Target, large ribosomal subunit protein uL22: MPPVRALAKSLSASQKRLKPILDLVRGRRVDDALVQLSLLPSPWAKTVAKVVASAAANAENNMLMNRDNLRIIHISADNAKSLKRFRPRARGRIGKIIKRSSHVMVVVDEDEDRS

Starting design, a 71-residue minibinder: SVSERVNWIAEQAYELGGDENAAYVARDYLGFLLRNGRMSEEEVREMISILSRKYPNVDWDEVERLVLASQ

Co-folded model of the target and the binder:
């Protein structure tokens, strides 16, 4: 039985902008994390909250986990790798927008009660 | 099984960010499982041995040290 994950792909925020938000919620109960995120003024907090809520909904609906026991085991952002490294085929492109994108992955699991 | 859960989520993370991402997810999850009594230290070491073969571009000795210190 796999842990429950949710993924947000191709976000326009960099890993550095996301990291402080992710660090605030890592390890917290899902319900507490969603409250914390709702208090942040950053628009990226809303994006992260959506990913966390999606993971929680999947855990509750598909894996029949107890929502009250869900904890954020892992949350991270990766830079969408290699757009910069792939770009040389179009070298000479005039300062064209190099889109920085990130993926945010959230993993939730029940903390205390397995049965 | 718990070992299957760790393997599966590490593969999901690998698809996103390679060996480093797989190791990061594994570190967090193994630490969680160890603190909650769902894995023993021996089982964590065995799991890390398996993961080090699948994801060789990571310092798994460092991952092991961080997981075991998280107790």
């Amino acid at each position: 039985m796999p842990p429950v994950r949710a993924l947000a792909k191709s976000l326009s925020a960099s890993q550095k902008r996301l990291k402080p938000i992710l660090d605030l919620v890592r390890g917290r109960r899902v319900d507490d994390a969603l409250v914390q995120l709702s208090l942040l003024p950053s628009p990226w907090a809303k994006t992260v909250a959506k990913v966390v809520a999606s993971a929680a909904a999947n855990a509750e609906n598909n894996m029949l986990m107890n929502r009250d026991n869900l904890r954020i085991i892992h949350i991270s952002a990766d830079n969408a790798k290699s757009l910069k490294r792939f770009r040389p085929r179009a070298r000479g492109r005039i300062g064209k927008i190099i889109k920085r994108s990130s993926h945010v992955m959230v993993v939730v699991d029940e903390d205390e009660d397995r049965s | 099984s718990v070992s299957e859960r760790v393997n599966w989520i590490a593969e999901q993370a690998y698809e996103l960010g390679g060996d480093e991402n797989a190791a990061y997810v594994a570190r967090d999850y193994l630490g969680f499982l160890l603190r909650n009594g769902r894995m023993s230290e021996e089982e964590v070491r065995e799991m890390i041995s398996i993961l080090s073969r699948k994801y060789p571009n990571v310092d798994w000795d460092e991952v092991e040290r961080l997981v075991l210190a998280s107790q």

The site is a β-sheet face of the target, with hydrophobic I73, M105 and V107 beside polar H74, S76 and D78. The target's N-terminus and its acidic stretch from D109 to D113 border this face. The binder rests on it through helix 1 (R5, W8, I9, Q12, L16) and helix 2 (N21, Y24, V25, D28, Y29, F32).

All structures and binding changes described here are computed, and none has been checked by measurement. Each design is built on and compared with the incumbent, the best design so far. Residues belong to the binder unless marked as the target's.

## Design 1

The I9A/L16V/Y24E variant shows essentially unchanged predicted binding, and the starting design remains the incumbent. In helix 1, A9 gives up the packing of I9 on target R5 and V107, and V16 no longer reaches target M105. In helix 2, E24 loses the ring's packing on target H74 and S76 and sits near the like-charged target D78. A new hydrogen bond from loop residue R38 to the backbone of target E110 may offset these losses.

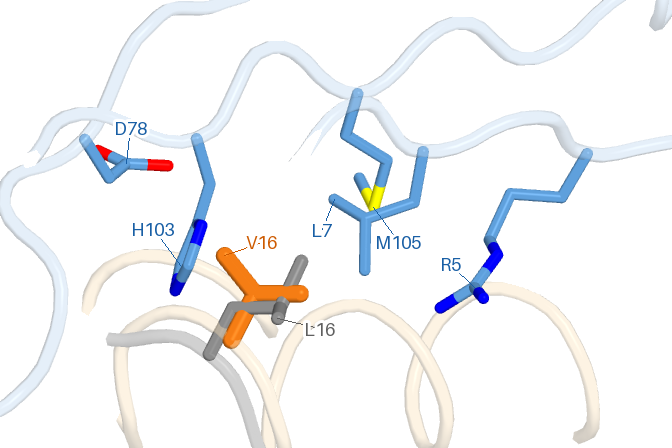
L16V with target L7, H103 and M105, showing the old side chain in gray, the new one in orange and target residues in blue. Only one of the repeated predictions is pictured each time, with dashes for its possible hydrogen bonds; the text goes by what most predictions agree on, which may be fewer bonds.

## Design 2

The modelled interface after A13F, N21S and Y29R is far less stable, and no reliable pose emerges. In the incumbent, Y29 packs on target P3 and I73 and hydrogen-bonds to target D109, a combination arginine may reproduce poorly. N21 hydrogen-bonds to target D78, and phenylalanine at helix 1 position 13 could crowd target M105.

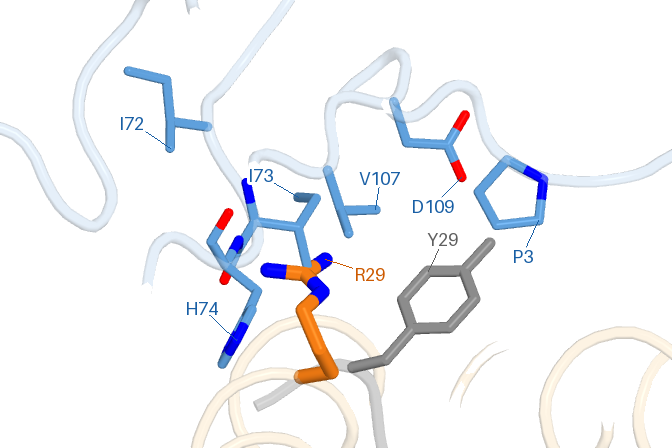
Y29R overlaid on the incumbent's pose, with target P3, I73, V107 and D109.

## Design 3

Carrying R5S, L16M and R38L, the binder is expected to attach much less firmly, and its placement is uncertain. Serine cannot maintain the salt bridge from R5 to target D109 and offers little packing on the target's N-terminus. L16, which lies on target L7, H103 and M105, and the peripheral R38 change too, so the cause is not isolated.

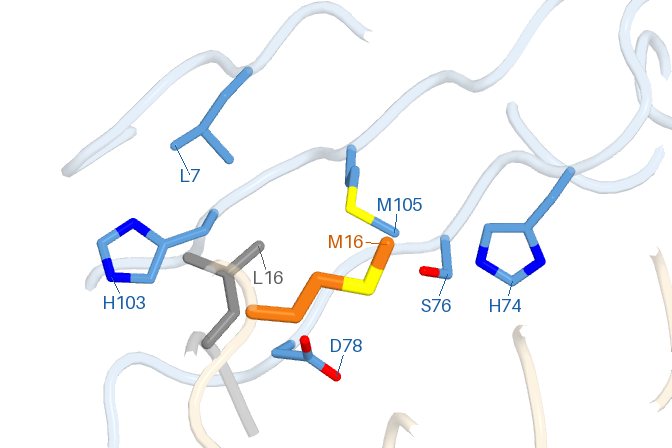
L16M superposed on the incumbent's pose, with target L7, H103 and M105.

## Design 4

The S1W/R5S/F32R variant shows far poorer predicted binding, with no dependable pose. The R5 salt bridge is again removed, along with the F32 ring that covers target I73 and D111. Arginine's charge might suit this acidic edge, but it probably covers isoleucine less well. S1, at the binder's tip, only grazes target M1.

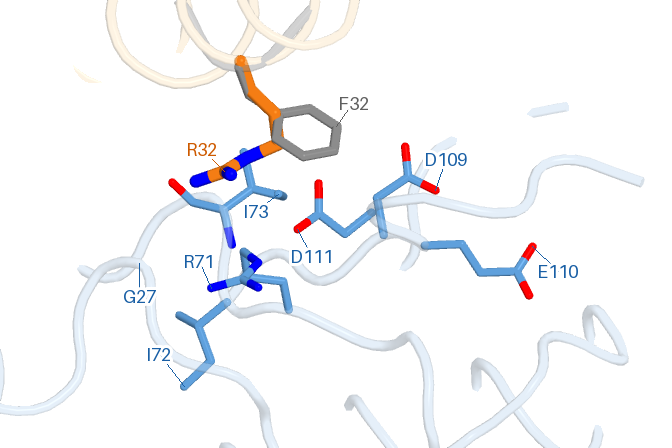
F32R overlaid on the incumbent's pose, with target I73, D109 and D111.

## Design 5

After R5T, L16S and F32V, the computed interface is less stable and its geometry is unresolved. Each change shortens a contacting side chain, plausibly sacrificing the salt bridge to target D109 and the packing on target M105 and I73.

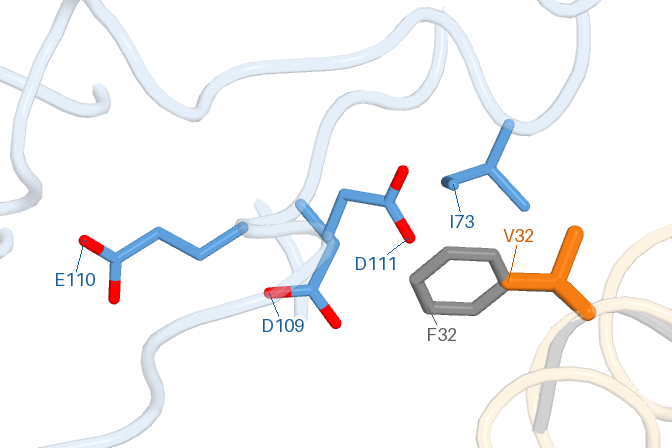
F32V placed on the incumbent's pose, with target I73, D109 and D111.

## Design 6

With W8A, F32W and N36K, the binder is predicted to attach more firmly, and this design becomes the incumbent. W32 retains the packing on target I73 and D111 and extends it to target D109. Farther along helix 2, N36 hardly reached target D111, whereas K36 forms salt bridges with target D111 and D113. A8 keeps contact only with target P2, so the bulk of W8 appears dispensable. The broader ring and the complementary charge may both contribute.

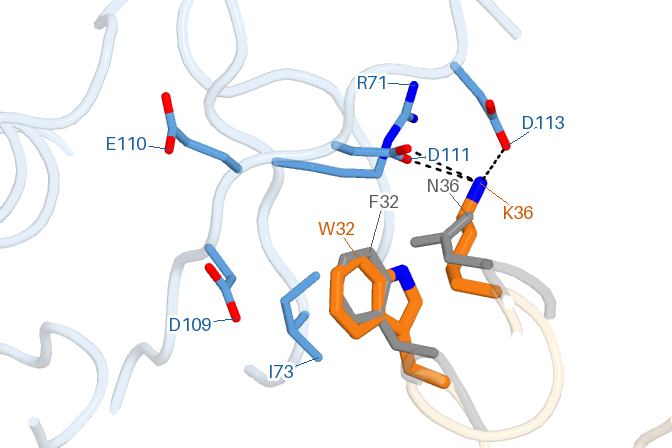
F32W and N36K with target I73, D109, D111 and D113.

## Design 7

The I9A/E20R/N57G variant shows better predicted binding and is carried forward. A9 leaves target P3 but still touches target V107, on which Y29 now also packs. R5 moves from target P3 to target M63 and M65, while Y24 largely withdraws from target H74 and S76. Positions 20 and 57 make no lasting target contact before or after. The smaller residue 9 may let the helices settle differently, although I9A brought no net gain among the changes of design 1.

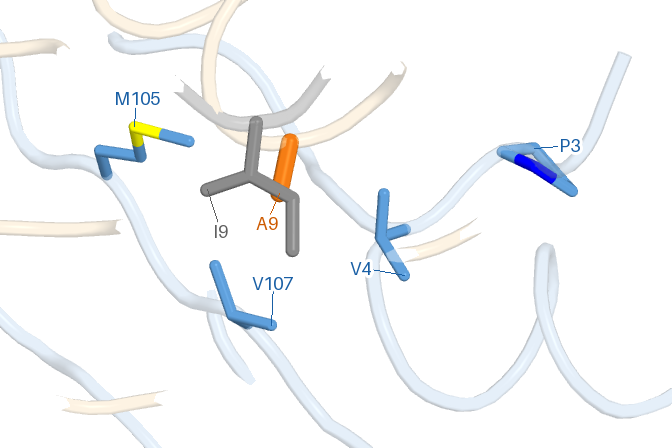
I9A with target P3, M105 and V107.

## Design 8

The interface after A9L, L16M and R38E is predicted to be less stable. L9 adds packing on target P3 and M105, and M16 reaches target L7, but the pose shifts. R5 returns to the target's N-terminus, losing target M63, M65 and its salt bridge to target D109. E38 forfeits the arginine's salt bridge to that same aspartate and its hydrogen bond to the backbone of target E110. The extra packing apparently cannot make up for the lost charge pairs.

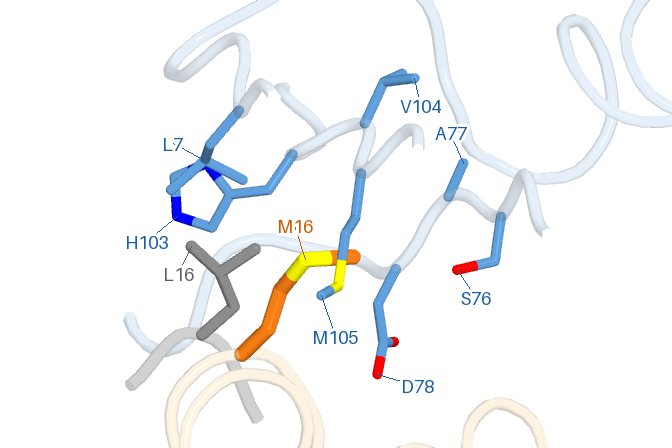
L16M with target L7, H103 and M105.

## Design 9

Carrying A13S, D28G and Y29W, the binder is expected to attach far less firmly and cannot be placed with confidence. Glycine removes the hydrogen bond from D28 to target H74 and may loosen helix 2. Tryptophan lacks the hydroxyl that Y29 can offer target D109, and serine puts a polar group against target M105.

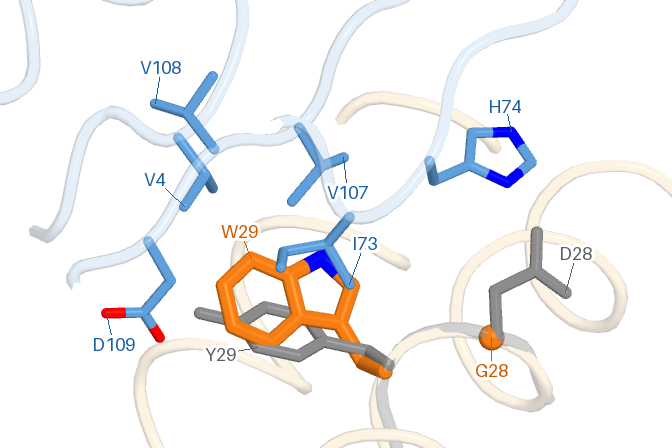
Y29W and D28G overlaid on the incumbent's pose, with target I73, H74, V107 and D109.

## Design 10

The E4S/Q12L/A13V variant shows much poorer predicted binding and no well-defined pose. E4 only brushes target P2, so the other helix 1 changes are likelier causes. Leucine replaces a polar side chain lying on target R5, and branched valine may not fit where A13 meets target M105.

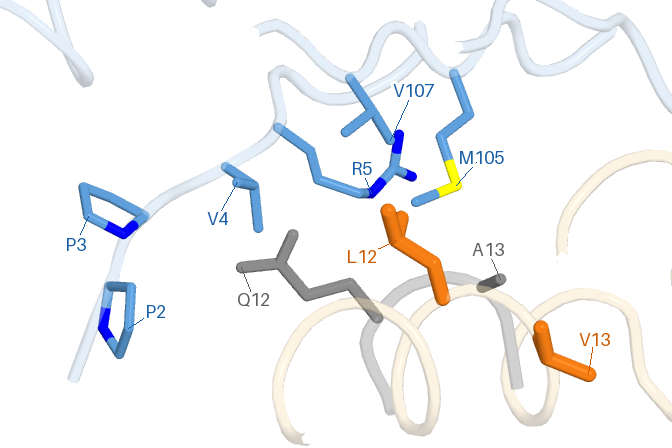
Q12L and A13V superposed on the incumbent's pose, with target R5 and M105.

## Design 11

After A9K, Y24R and R38Q, the modelled interface is far less stable, leaving the binder's position in doubt. Lysine brings a long, charged chain to the small hydrophobic contact with target V107, and glutamine cannot preserve the R38 salt bridge to target D109. Y24 makes little contact in the incumbent, so the part played by R24 is unclear.

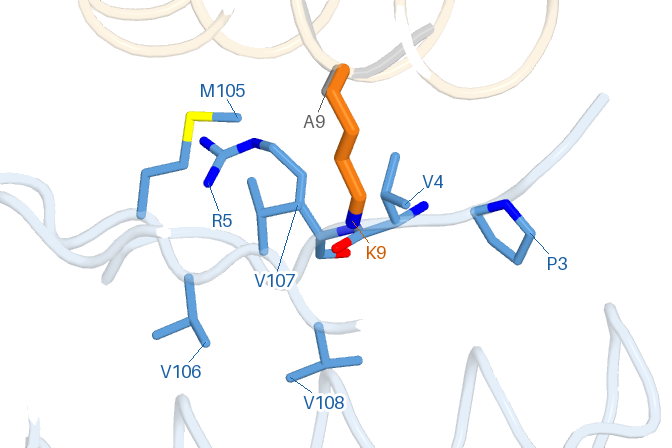
A9K placed on the incumbent's pose, with target P3, M105 and V107.

## Design 12

With A13T, Y29W and R38W, the binder is predicted to attach much less firmly, and no trustworthy pose results. Target D109 stands to lose both the tyrosine hydroxyl and the R38 charge, while threonine adds bulk against target M105. Y29W again accompanies a change at A13, so their effects cannot be separated.

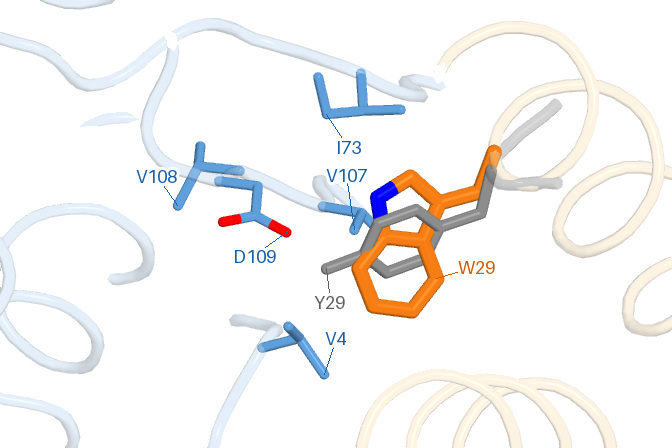
Y29W overlaid on the incumbent's pose, with target I73, V107 and D109.

## Design 13

The Q12W/A13Q/V25N variant shows far poorer predicted binding, with its docking unresolved. A13 and V25 meet target M105 from different helices, and V25 also packs on target H74. Polar amides probably suit this snug hydrophobic contact poorly, and W12 may crowd target R5.

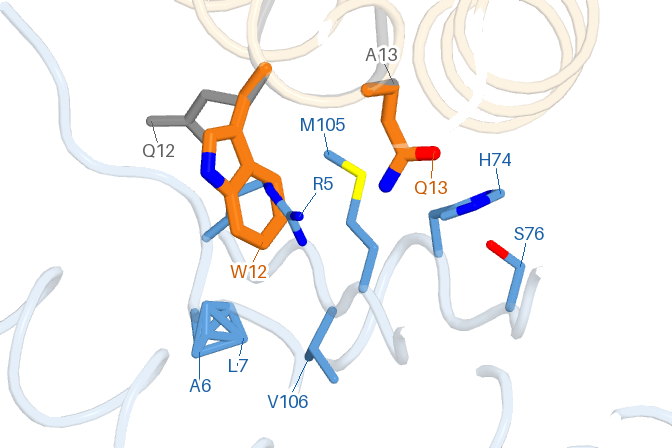
Q12W and A13Q superposed on the incumbent's pose, with target R5, H74 and M105.

## Design 14

The computed interface after Y24E and S52A is more stable, and both changes enter the incumbent. The contacts do not explain the gain. E24, like the tyrosine, only skims target H74, and position 52 in helix 3 has no persistent target contact. Q12 even loses its packing on target R5, and K36 its salt bridge to target D113. Alanine's preference for helices could help indirectly.

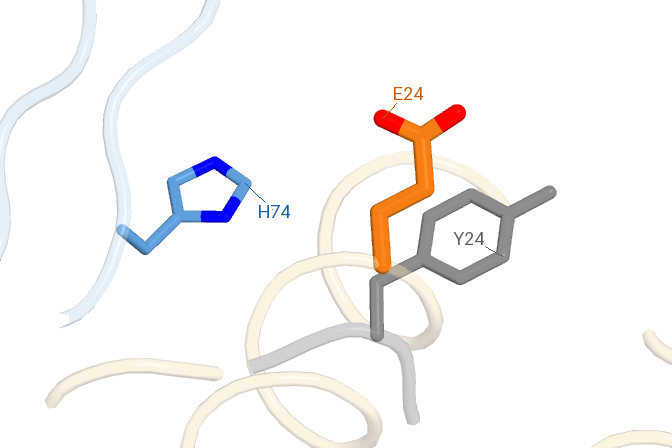
Y24E with target H74.

## Design 15

Carrying N21Y and W32F, the binder is expected to attach far less firmly. Y21 packs on target D78 but loses the hydrogen bond made by asparagine. F32 keeps target I73 and D109 but no longer reaches target E110 and D111. In helix 1, Q12 gains contact with target R5 as A9 leaves target V107. Weaker anchoring at both ends of helix 2 is a plausible explanation.

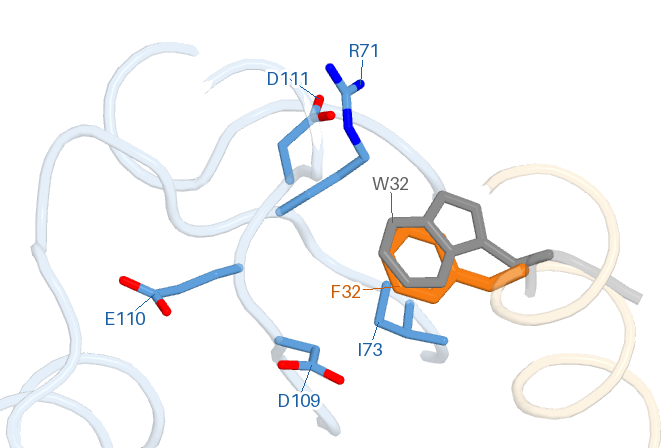
W32F with target I73, D109, E110 and D111.

## Design 16

The E24R/Y29A variant shows much poorer predicted binding and lacks a credible pose. Alanine removes the ring that packs on target I73 and V107 and the hydroxyl that can bond to target D109. This is the more obvious cause, but R24 also featured in the large predicted loss of design 11 and cannot be excluded.

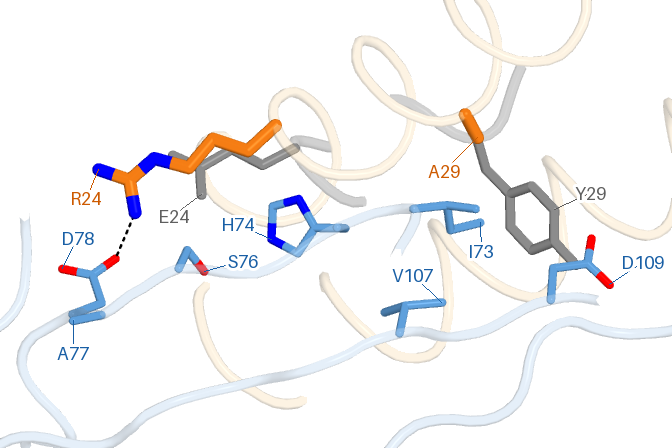
Y29A and E24R overlaid on the incumbent's pose, with target I73, H74, V107 and D109.

## Design 17

The interface after A8K and Q12Y is predicted to be less stable. K8 loses the alanine's packing on target M1 and finds no steady partner. Y12 packs on target R5 and M105 but gives up the glutamine's hydrogen bond to the backbone of target V4. The binder's R5 also leaves target M63 and M65, suggesting that the larger side chains disturb the seating of helix 1.

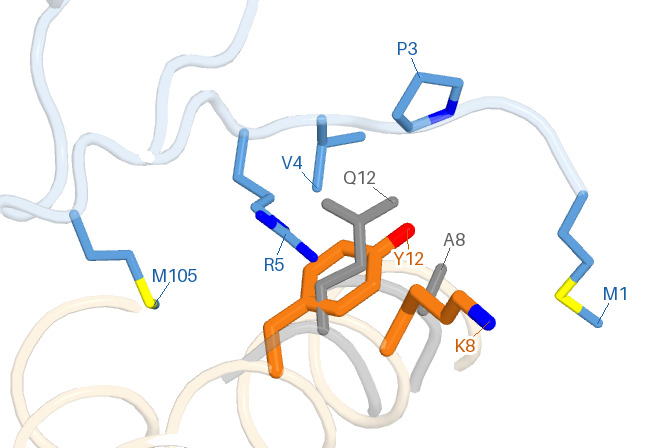
Q12Y and A8K with target M1, V4, R5 and M105.

## Design 18

With E4L, N21K and D28E, the binder is predicted to attach more firmly, and the design becomes the incumbent. K21 replaces a neutral hydrogen bond to target D78 with a salt bridge and packing, and also hydrogen-bonds to target S76. E28 preserves the aspartate's contacts with target H74, and L4 has no steady target contact. Elsewhere, E24 packs on target H74 and K36 regains target D113, although A9 leaves target V107. The new charge pair at position 21 is the likeliest contributor, but it is not tested alone.

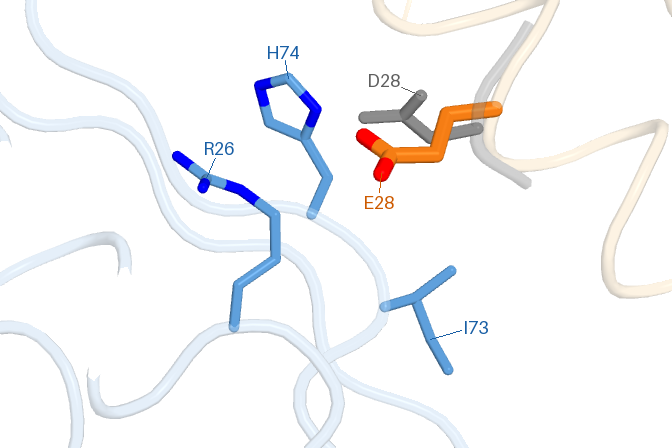
D28E with target R26, I73 and H74.

## Final design and site preferences

Design 18 is the best overall, with a confidently modelled interface and far better predicted binding than the start. It carries E4L, W8A, I9A, E20R, N21K, Y24E, D28E, F32W, N36K, S52A and N57G.

Final sequence: SVSLRVNAAAEQAYELGGDRKAAEVAREYLGWLLRKGRMSEEEVREMISILARKYPGVDWDEVERLVLASQ

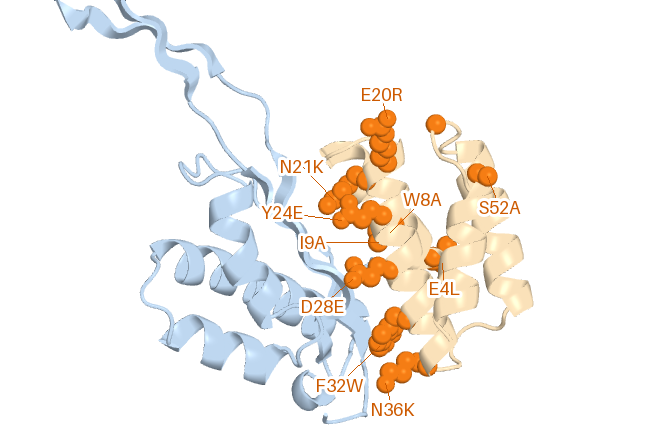
The final complex, with the target in pale blue, the binder in pale orange and side chains that differ from the start as orange spheres.

Because changes always come in groups, preferences at single positions are inferences. The predictions favor a close-fitting hydrophobic center, with A13, L16 and V25 on target M105, Y29 on target I73 and V107, and the broad W32 ring over target I73, D109 and D111. Around it they favor positive charges facing the target's acids: R5 and R38 at target D109, K36 at target D111 and D113, and K21 at target D78. Target H74 is served by an acidic hydrogen-bonding partner at position 28, with E24 alongside. Helix 1 fares best with alanine at positions 8 and 9 and glutamine at 12.

The predictions disfavor replacing R5, A13, Y29 or R38, placing a large hydrophobic residue at 12 or arginine at 24, and shrinking W32. Positive charge appears useful where it meets a target carboxylate, whereas the designs with lysine at 8 or 9 are predicted to bind more weakly.